# Minibinder designs against a Limosilactobacillus head-tail connector protein

Target, the head-tail connector protein: MKEGLEMATIDEDLASFKAALVLDYITDDDSQLIKGYITTAQSYVQNAVDPAADLTKYPQYRFAYLMLAESWYLNRDVDMEKTPYQVLSCIQQLRGFIGVKP

Starting binder, 91 residues: SELEEKKAELRRLAAELRALSLKYFDVDPTDEEEEELKEAGDKFFSAMAILMNMPQDPEVARILAEAFRVNRLFEETMERIEERKEARAAQ

Computed backbone of the complex, before any changes:
Amino acid sequence: MKEGLEMATIDEDLASFKAALVLDYITDDDSQLIKGYITTAQSYVQNAVDPAADLTKYPQYRFAYLMLAESWYLNRDVDMEKTPYQVLSCIQQLRGFIGVKP
Amino acid sequence: SELEEKKAELRRLAAELRALSLKYFDVDPTDEEEEELKEAGDKFFSAMAILMNMPQDPEVARILAEAFRVNRLFEETMERIEERKEARAAQ
Repeated sequence: MKEGLEMATIDEDLASFKAALVLDYITDDDSQLIKGYITTAQSYVQNAVDPAADLTKYPQYRFAYLMLAESWYLNRDVDMEKTPYQVLSCIQQLRGFIGVKP
Repeated sequence: SELEEKKAELRRLAAELRALSLKYFDVDPTDEEEEELKEAGDKFFSAMAILMNMPQDPEVARILAEAFRVNRLFEETMERIEERKEARAAQ
């Protein structure tokens, strides 16, 4: 068993997502949709930074994928792409932490 | 303690970002002023990320809830700045 930081579970991420949006009315159907966005956002941020790097030790990773998932959820019914500035900021910070040049 | 330091740091950065976001909500920043706003945002997001990954108690929850409101204000301000730039470019 590893000592130290553990990656957040999908249920912990869902709870944090709901708290960030102050959404007490999310249905079970929406919960499954949100989990899908979170999982996909994790992969998106990982690949945007470095597919091979361990990002789980940086708090910016979890923040970035949660905020990206939030953006996709809020904009799921519009035909408009948005990558929030805070997500781009954290992607750049993560690249800096692992030594990836811009 | 480290937790109390991170609470205080996020509150300070949130107050700064809120003030800058309100300042440029309807007023166009210069390039230098816009960079100041973005830099304040970058510091604020780092502080949010850190506190989100620390032990959660009712005070942390209150601080984060306010920080999320500031984040939404900042997002809206940045979007309005960009929209005004696009409107000027279209003239």

The binder's second and third helices lay against a mostly helical site. On the target, Phe63 and Met67 offered hydrophobic surface, with Pro59, Ala20 and Tyr85 around them, while Gln60, Glu70, Gln86 and Ser89 supplied polar partners. All structures were predicted, and every binding outcome was computed from them rather than measured.

## 1. D42R/F68Y/E75R

Following D42R/F68Y/E75R, the complex was predicted to be much less stable than with the starting binder, which remained the working design. The binder's Asp42 had hydrogen-bonded to the target's Tyr85 and Ser89, and its Glu75 to Gln86, while its Phe68 rested on Ala20 and Met67. The variant had no reliable pose. Two charge reversals may have disrupted those bonds, or the added hydroxyl may have suited a nonpolar patch poorly.

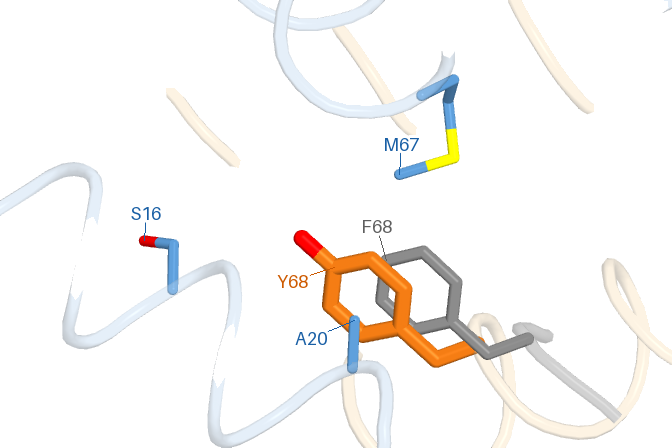
F68Y near the target's Ser16, Ala20 and Met67, with the old side chain gray, the new one orange and target residues blue. Each close-up shows one of several predicted models, with close polar atoms joined by dashes; the text goes by what most predictions agree on, which may be fewer bonds.

## 2. F45L/F68M/E75K

The F45L/F68M/E75K variant's affinity was estimated to be far below that of the working design. The binder's Phe45 had touched the target's Phe63, Tyr85, Gln86 and Ser89. The swaps removed both this ring and the one at 68, and put a positive charge in place of Gln86's partner. With the binding mode uncertain, their effects could not be separated.

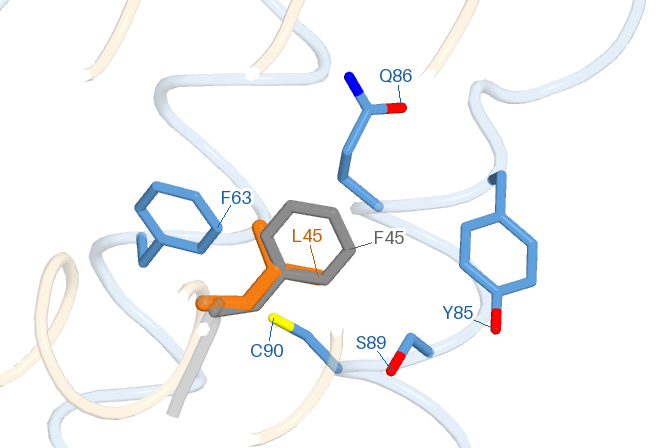
F45L beside the target's Phe63, Tyr85, Gln86, Ser89 and Cys90.

## 3. K38E/N53M/E79S

K38E/N53M/E79S weakened predicted binding and left the binder's placement in doubt. The binder's Lys38 had lain against the target's Tyr85, and its Asn53 against Pro59; its Glu79 had no lasting contact. Glutamate's shorter, negative side chain may have been a poorer partner for the tyrosine ring.

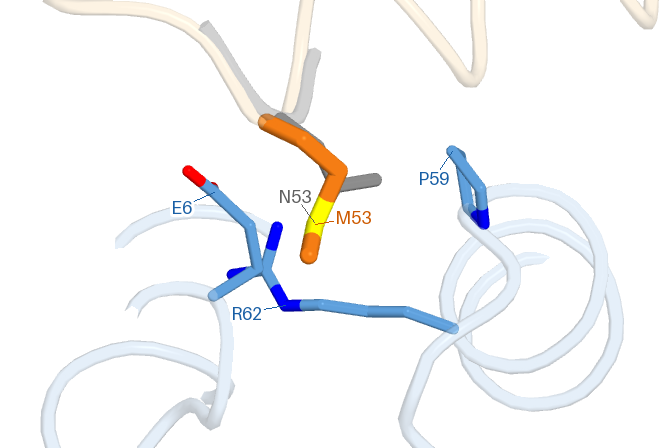
N53M near the target's Glu6, Pro59 and Arg62.

## 4. S46N/A49F/M52Q

With S46N/A49F/M52Q, the modelled complex was far less stable. The binder's Ser46 had hydrogen-bonded to the target's Gln60, its Ala49 had sat against Pro59, Gln60 and Phe63, and its Met52 had also met Phe63. No dependable pose emerged. A rigid ring at 49 or a polar amide at 52 could have disturbed the packing around the target's Phe63.

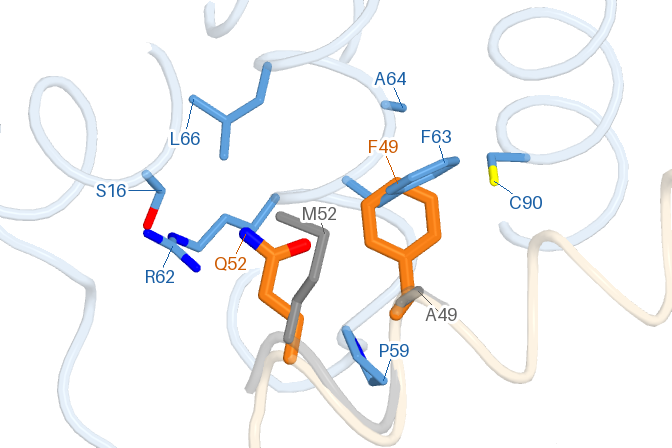
A49F and M52Q laid onto the earlier design's pose, near the target's Pro59, Arg62, Phe63 and Leu66.

## 5. A49N/E75R/E79A

Affinity for A49N/E75R/E79A was estimated to be much lower than for the working design, and the pose was unresolved. Asparagine at binder position 49 brought a polar group toward the target's Pro59 and Phe63, where shedding water might have been costly. Arginine again replaced the glutamate that had bonded to the target's Gln86.

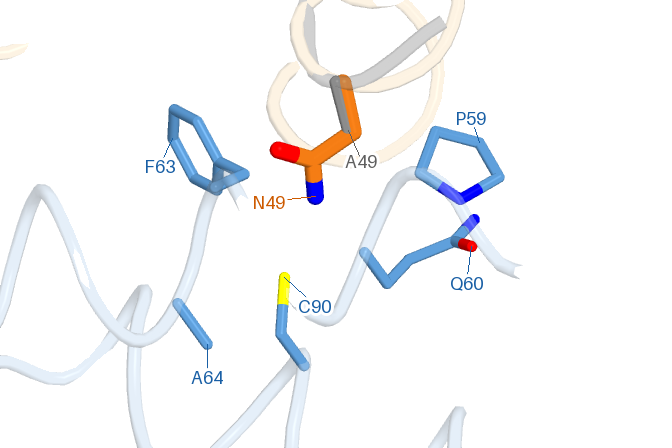
A49N laid onto the earlier design's pose, near the target's Pro59, Gln60 and Phe63.

## 6. F45L/F68M/E75N

F45L/F68M/E75N weakened computed binding, with no trustworthy pose. It differed from design 2 only at binder position 75, and its loss was smaller. This suggested that a neutral amide was better tolerated than lysine at the position facing the target's Gln86.

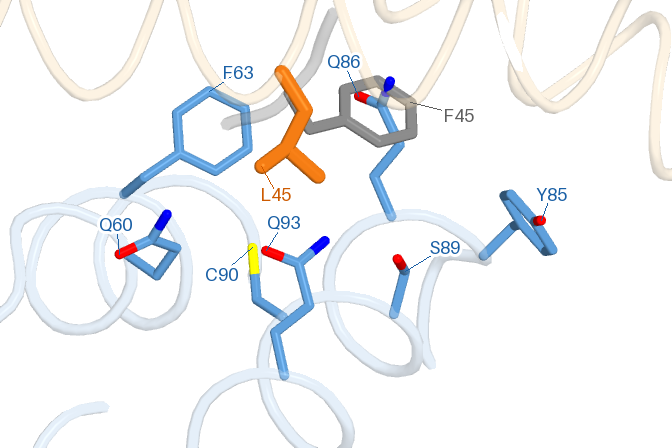
F45L with the target's Phe63, Tyr85, Gln86 and neighbouring residues.

## 7. T77V

Following T77V, the complex was predicted to be about equally stable. The swap exchanged a hydroxyl for a methyl on the binder's third helix, but neither residue made steady contact with the target. The working design kept threonine.

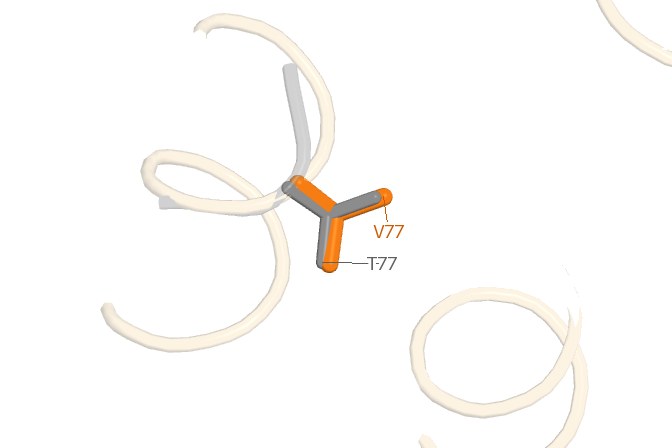
T77V, with no target residue close enough to be drawn.

## 8. D42E/A49V/F74Y

The D42E/A49V/F74Y variant's estimated affinity fell far below the working design's. The binder's Asp42 and Phe74 had both met the target's Tyr85, so lengthening one and adding a hydroxyl to the other may have upset that fit. Valine at 49 also branches close to the backbone, which helices tend to disfavor. The pose was too uncertain to test either idea.

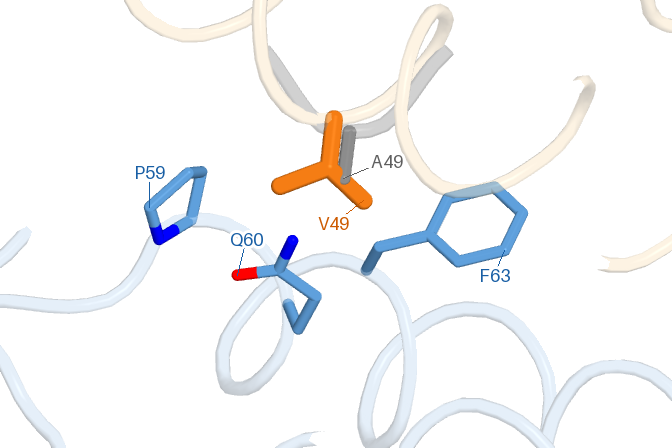
A49V laid onto the earlier design's pose, beside the target's Pro59, Gln60 and Phe63.

## 9. N53Y/R72M/F74Y

N53Y/R72M/F74Y sharply weakened predicted binding, and the binder could not be placed with confidence. Its Arg72 had formed a salt bridge with the target's Glu70, which uncharged methionine could not replace. The tyrosines, at positions that had touched the target's Pro59 and Tyr85, may also have contributed.

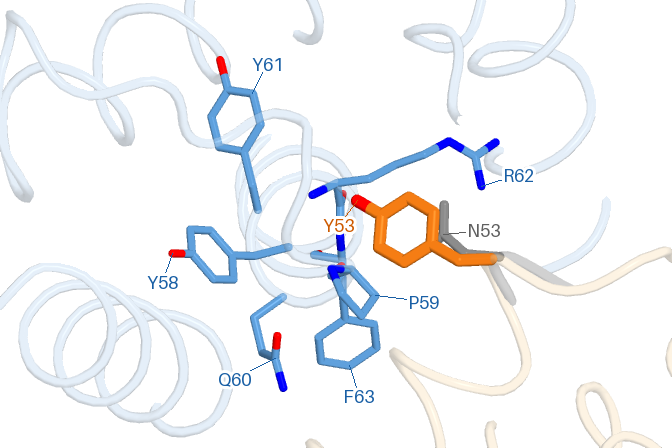
N53Y laid onto the earlier design's pose, near the target's Tyr58, Pro59, Gln60 and Arg62.

## 10. F45L

After F45L alone, the modelled complex was less stable and its pose unclear. Leucine kept the position hydrophobic, yet in this setting it did not make up for the ring that had spanned the target's Phe63, Tyr85, Gln86 and Ser89. This swap could therefore account for part of the losses in designs 2 and 6.

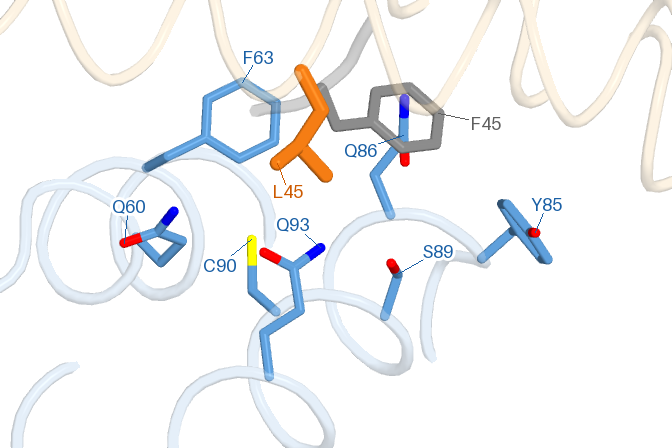
F45L among the target's Phe63, Tyr85, Gln86, Ser89 and Cys90.

## 11. M48V/A49M/N53W

The affinity of M48V/A49M/N53W was estimated to be far lower than the working design's. Valine shortened the binder side chain that had reached the target's Phe63 from position 48, while methionine and tryptophan added bulk near the target's Pro59. The combination may have fitted unevenly, though no credible pose showed how.

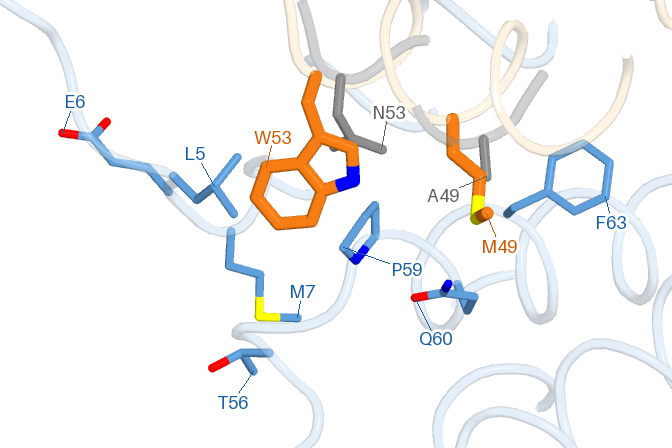
N53W and A49M near the target's Leu5, Pro59, Gln60 and Phe63.

## 12. F45Y/F68L/E75R

F45Y/F68L/E75R greatly weakened computed binding, leaving no settled pose. It enlarged the binder's ring beside the target's Phe63 and removed the one on Ala20 and Met67. Like each earlier design with a positive residue at binder position 75, it lost heavily, but that charge was never tested alone.

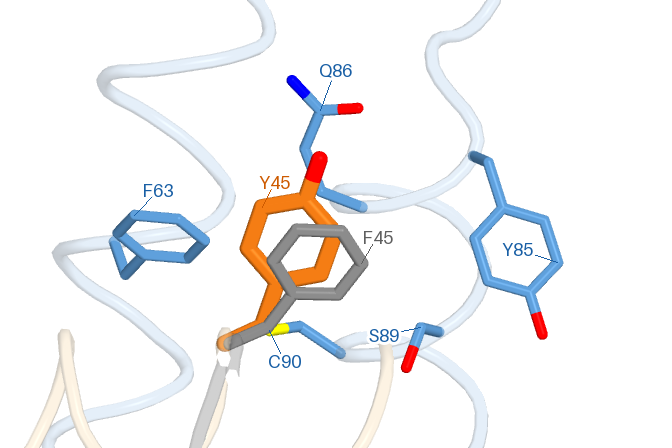
F45Y laid onto the earlier design's pose, beside the target's Phe63, Tyr85, Gln86 and Ser89.

## 13. K38H/F45M/R72I

Following K38H/F45M/R72I, the complex was predicted to be much less stable. Isoleucine could not keep the salt bridge to the target's Glu70, and the other swaps changed binder residues that had touched the target's Tyr85. Without a reliable structure, the lost charge pair was only one possible cause.

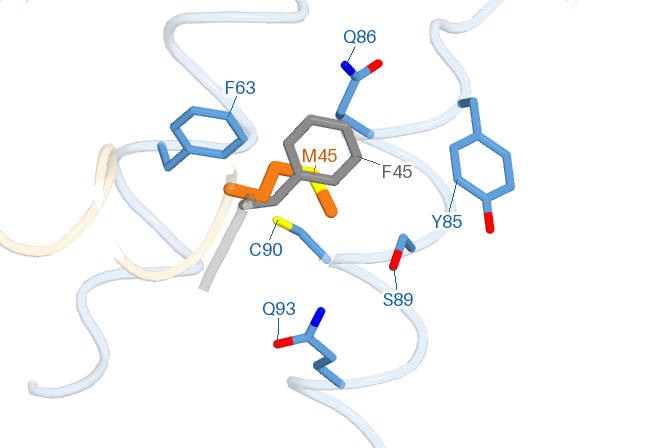
F45M near the target's Phe63, Tyr85, Gln86 and Ser89.

## 14. F45T

The F45T variant's affinity was estimated to be higher than that of the working design, which it replaced. Threonine gave up the ring's contacts with the target's Tyr85 and Ser89, but still touched Phe63 and Gln86 and added a hydrogen bond to Gln86. Elsewhere, the binder's Asp42 gained packing on the target's Tyr85, its Asn71 settled against Gln86, and its Asn53 bonded to the backbone of Pro59. The small polar side chain may have let both helices seat better.

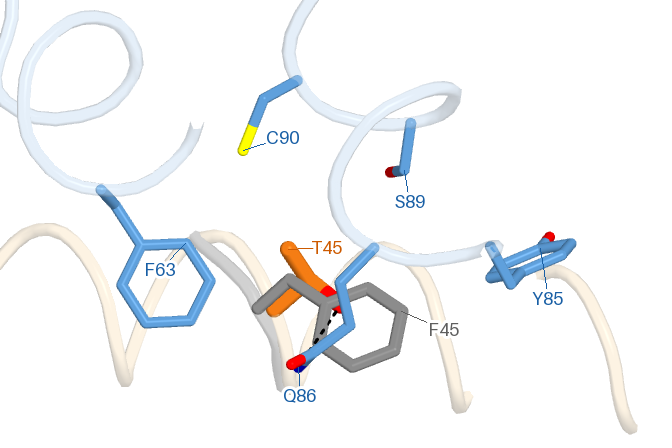
F45T beside the target's Phe63, Tyr85, Gln86, Ser89 and Cys90.

## 15. T45L/A49L/N53Q

T45L/A49L/N53Q strengthened predicted binding and became the working design. The binder's Leu45 lost threonine's hydrogen bond but touched the target's Cys90 as well as Phe63 and Gln86. Its Leu49 offered more nonpolar surface to Pro59, Gln60 and Phe63. Its Gln53 stayed on the target's Pro59, without the earlier backbone bond or contact with Leu5.

The pose shifted. The binder's Arg69 now lay on the target's Ala20 and bonded to the backbone of Ala19, and the backbone of its Gly41 bonded to Gln86. The binder's Asp42 lost its bond to the target's Ser89, and its Asn71 largely withdrew from Gln86. Since leucine at 45 had been a setback alone, its value probably depended on the accompanying swaps and the new pose.

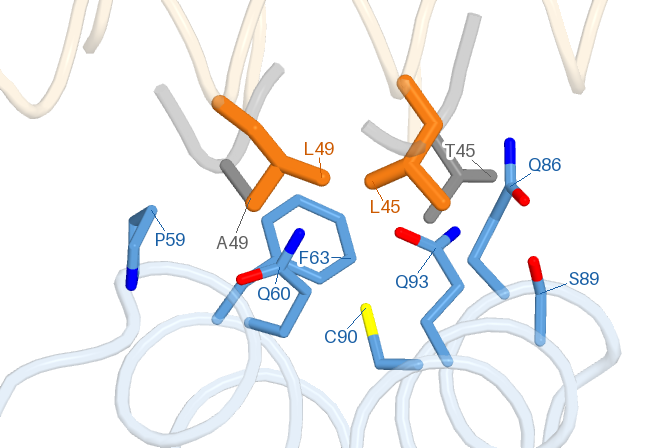
T45L and A49L near the target's Pro59, Gln60, Phe63, Gln86 and Cys90.

## 16. M54A/N71S/E75N

With M54A/N71S/E75N, the modelled complex was more stable, and all three swaps entered the working design. The binder's Asn71 had only grazed the target's Phe63, Met67 and Gln86; the smaller serine nestled against the first two and hydrogen-bonded to the third. Its Asn75 kept glutamate's contact with the target's Pro84 and bonds to the backbone of Tyr85 and Gln86, traded packing on Tyr85 for Gln86, and added another bond to Gln86. Binder position 54, in a loop, had no steady contact before or after.

The binder's Phe68 also reached the target's Leu66, and its Arg69 bonded to the backbone of Ala20. Lost were the links from the binder's Gly41 and Leu45 to the target's Gln86, and its Asp42 bond to Tyr85. Gln86 thus passed from the binder's second helix to its third, where short polar partners may have suited it better, though no swap was isolated.

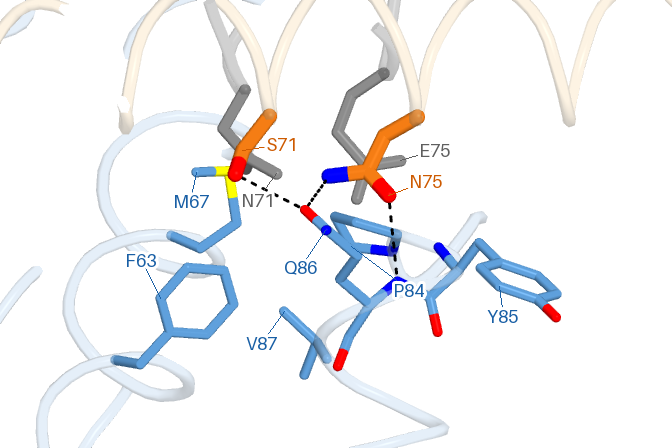
E75N and N71S with the target's Phe63, Met67, Pro84, Tyr85 and Gln86.

## 17. G41L/A65L/R72L

The G41L/A65L/R72L variant's affinity was estimated to be far below the working design's, with no convincing pose. The binder's Gly41 had just brushed the target's Gln86, and its Ala65 had touched Ala19, so leucines may have crowded both spots. Its Arg72 had lain on the target's Leu74 and paired with Glu70, a salt bridge leucine could not make.

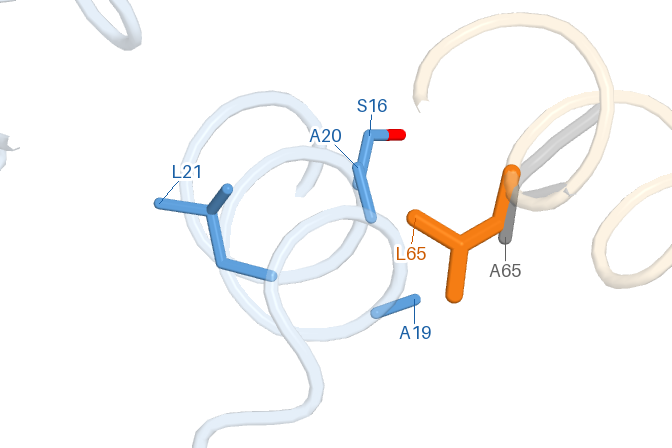
A65L laid onto the earlier design's pose, near the target's Ser16, Ala19, Ala20 and Leu21.

## The best design and what the target wants

Design 16 was the best overall, with a confidently modelled interface and far stronger predicted binding than the start. It carried F45L/A49L/N53Q/M54A/N71S/E75N.

Final sequence: SELEEKKAELRRLAAELRALSLKYFDVDPTDEEEEELKEAGDKFLSAMLILMQAPQDPEVARILAEAFRVSRLFNETMERIEERKEARAAQ

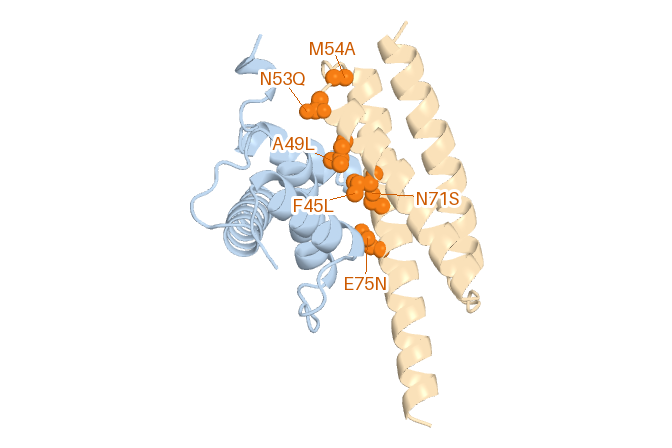
The final complex, with the target pale blue, the binder pale orange and side chains that differ from the start as orange spheres.

The predictions favored a hydrophobic cluster around the target's Phe63, supplied by the binder's Leu45, Met48, Met52 and Phe68, with its Leu49 covering the target's Pro59 and Gln60. Position 45 depended on context: threonine helped alone, whereas leucine appeared in an improvement only alongside Leu49 and Gln53.

Around that core, they favored short, neutral hydrogen-bonding residues at binder positions 71 and 75 for the target's Gln86 and nearby backbone. The binder's Lys38, Phe74 and Met78 lay against the target's Tyr85. At the edges, the binder's Arg69 bonded to the backbone of the target's Ala19 and Ala20, its Arg72 paired with Glu70, and its Glu79 and Glu83 paired with Lys82.

The predictions argued against a positive charge at binder position 75, replacing Arg72 with a hydrophobic residue, changing Phe68, and putting aromatic rings at 49 or 53. Each of these was tried only alongside other swaps, so the individual warnings remain inferences.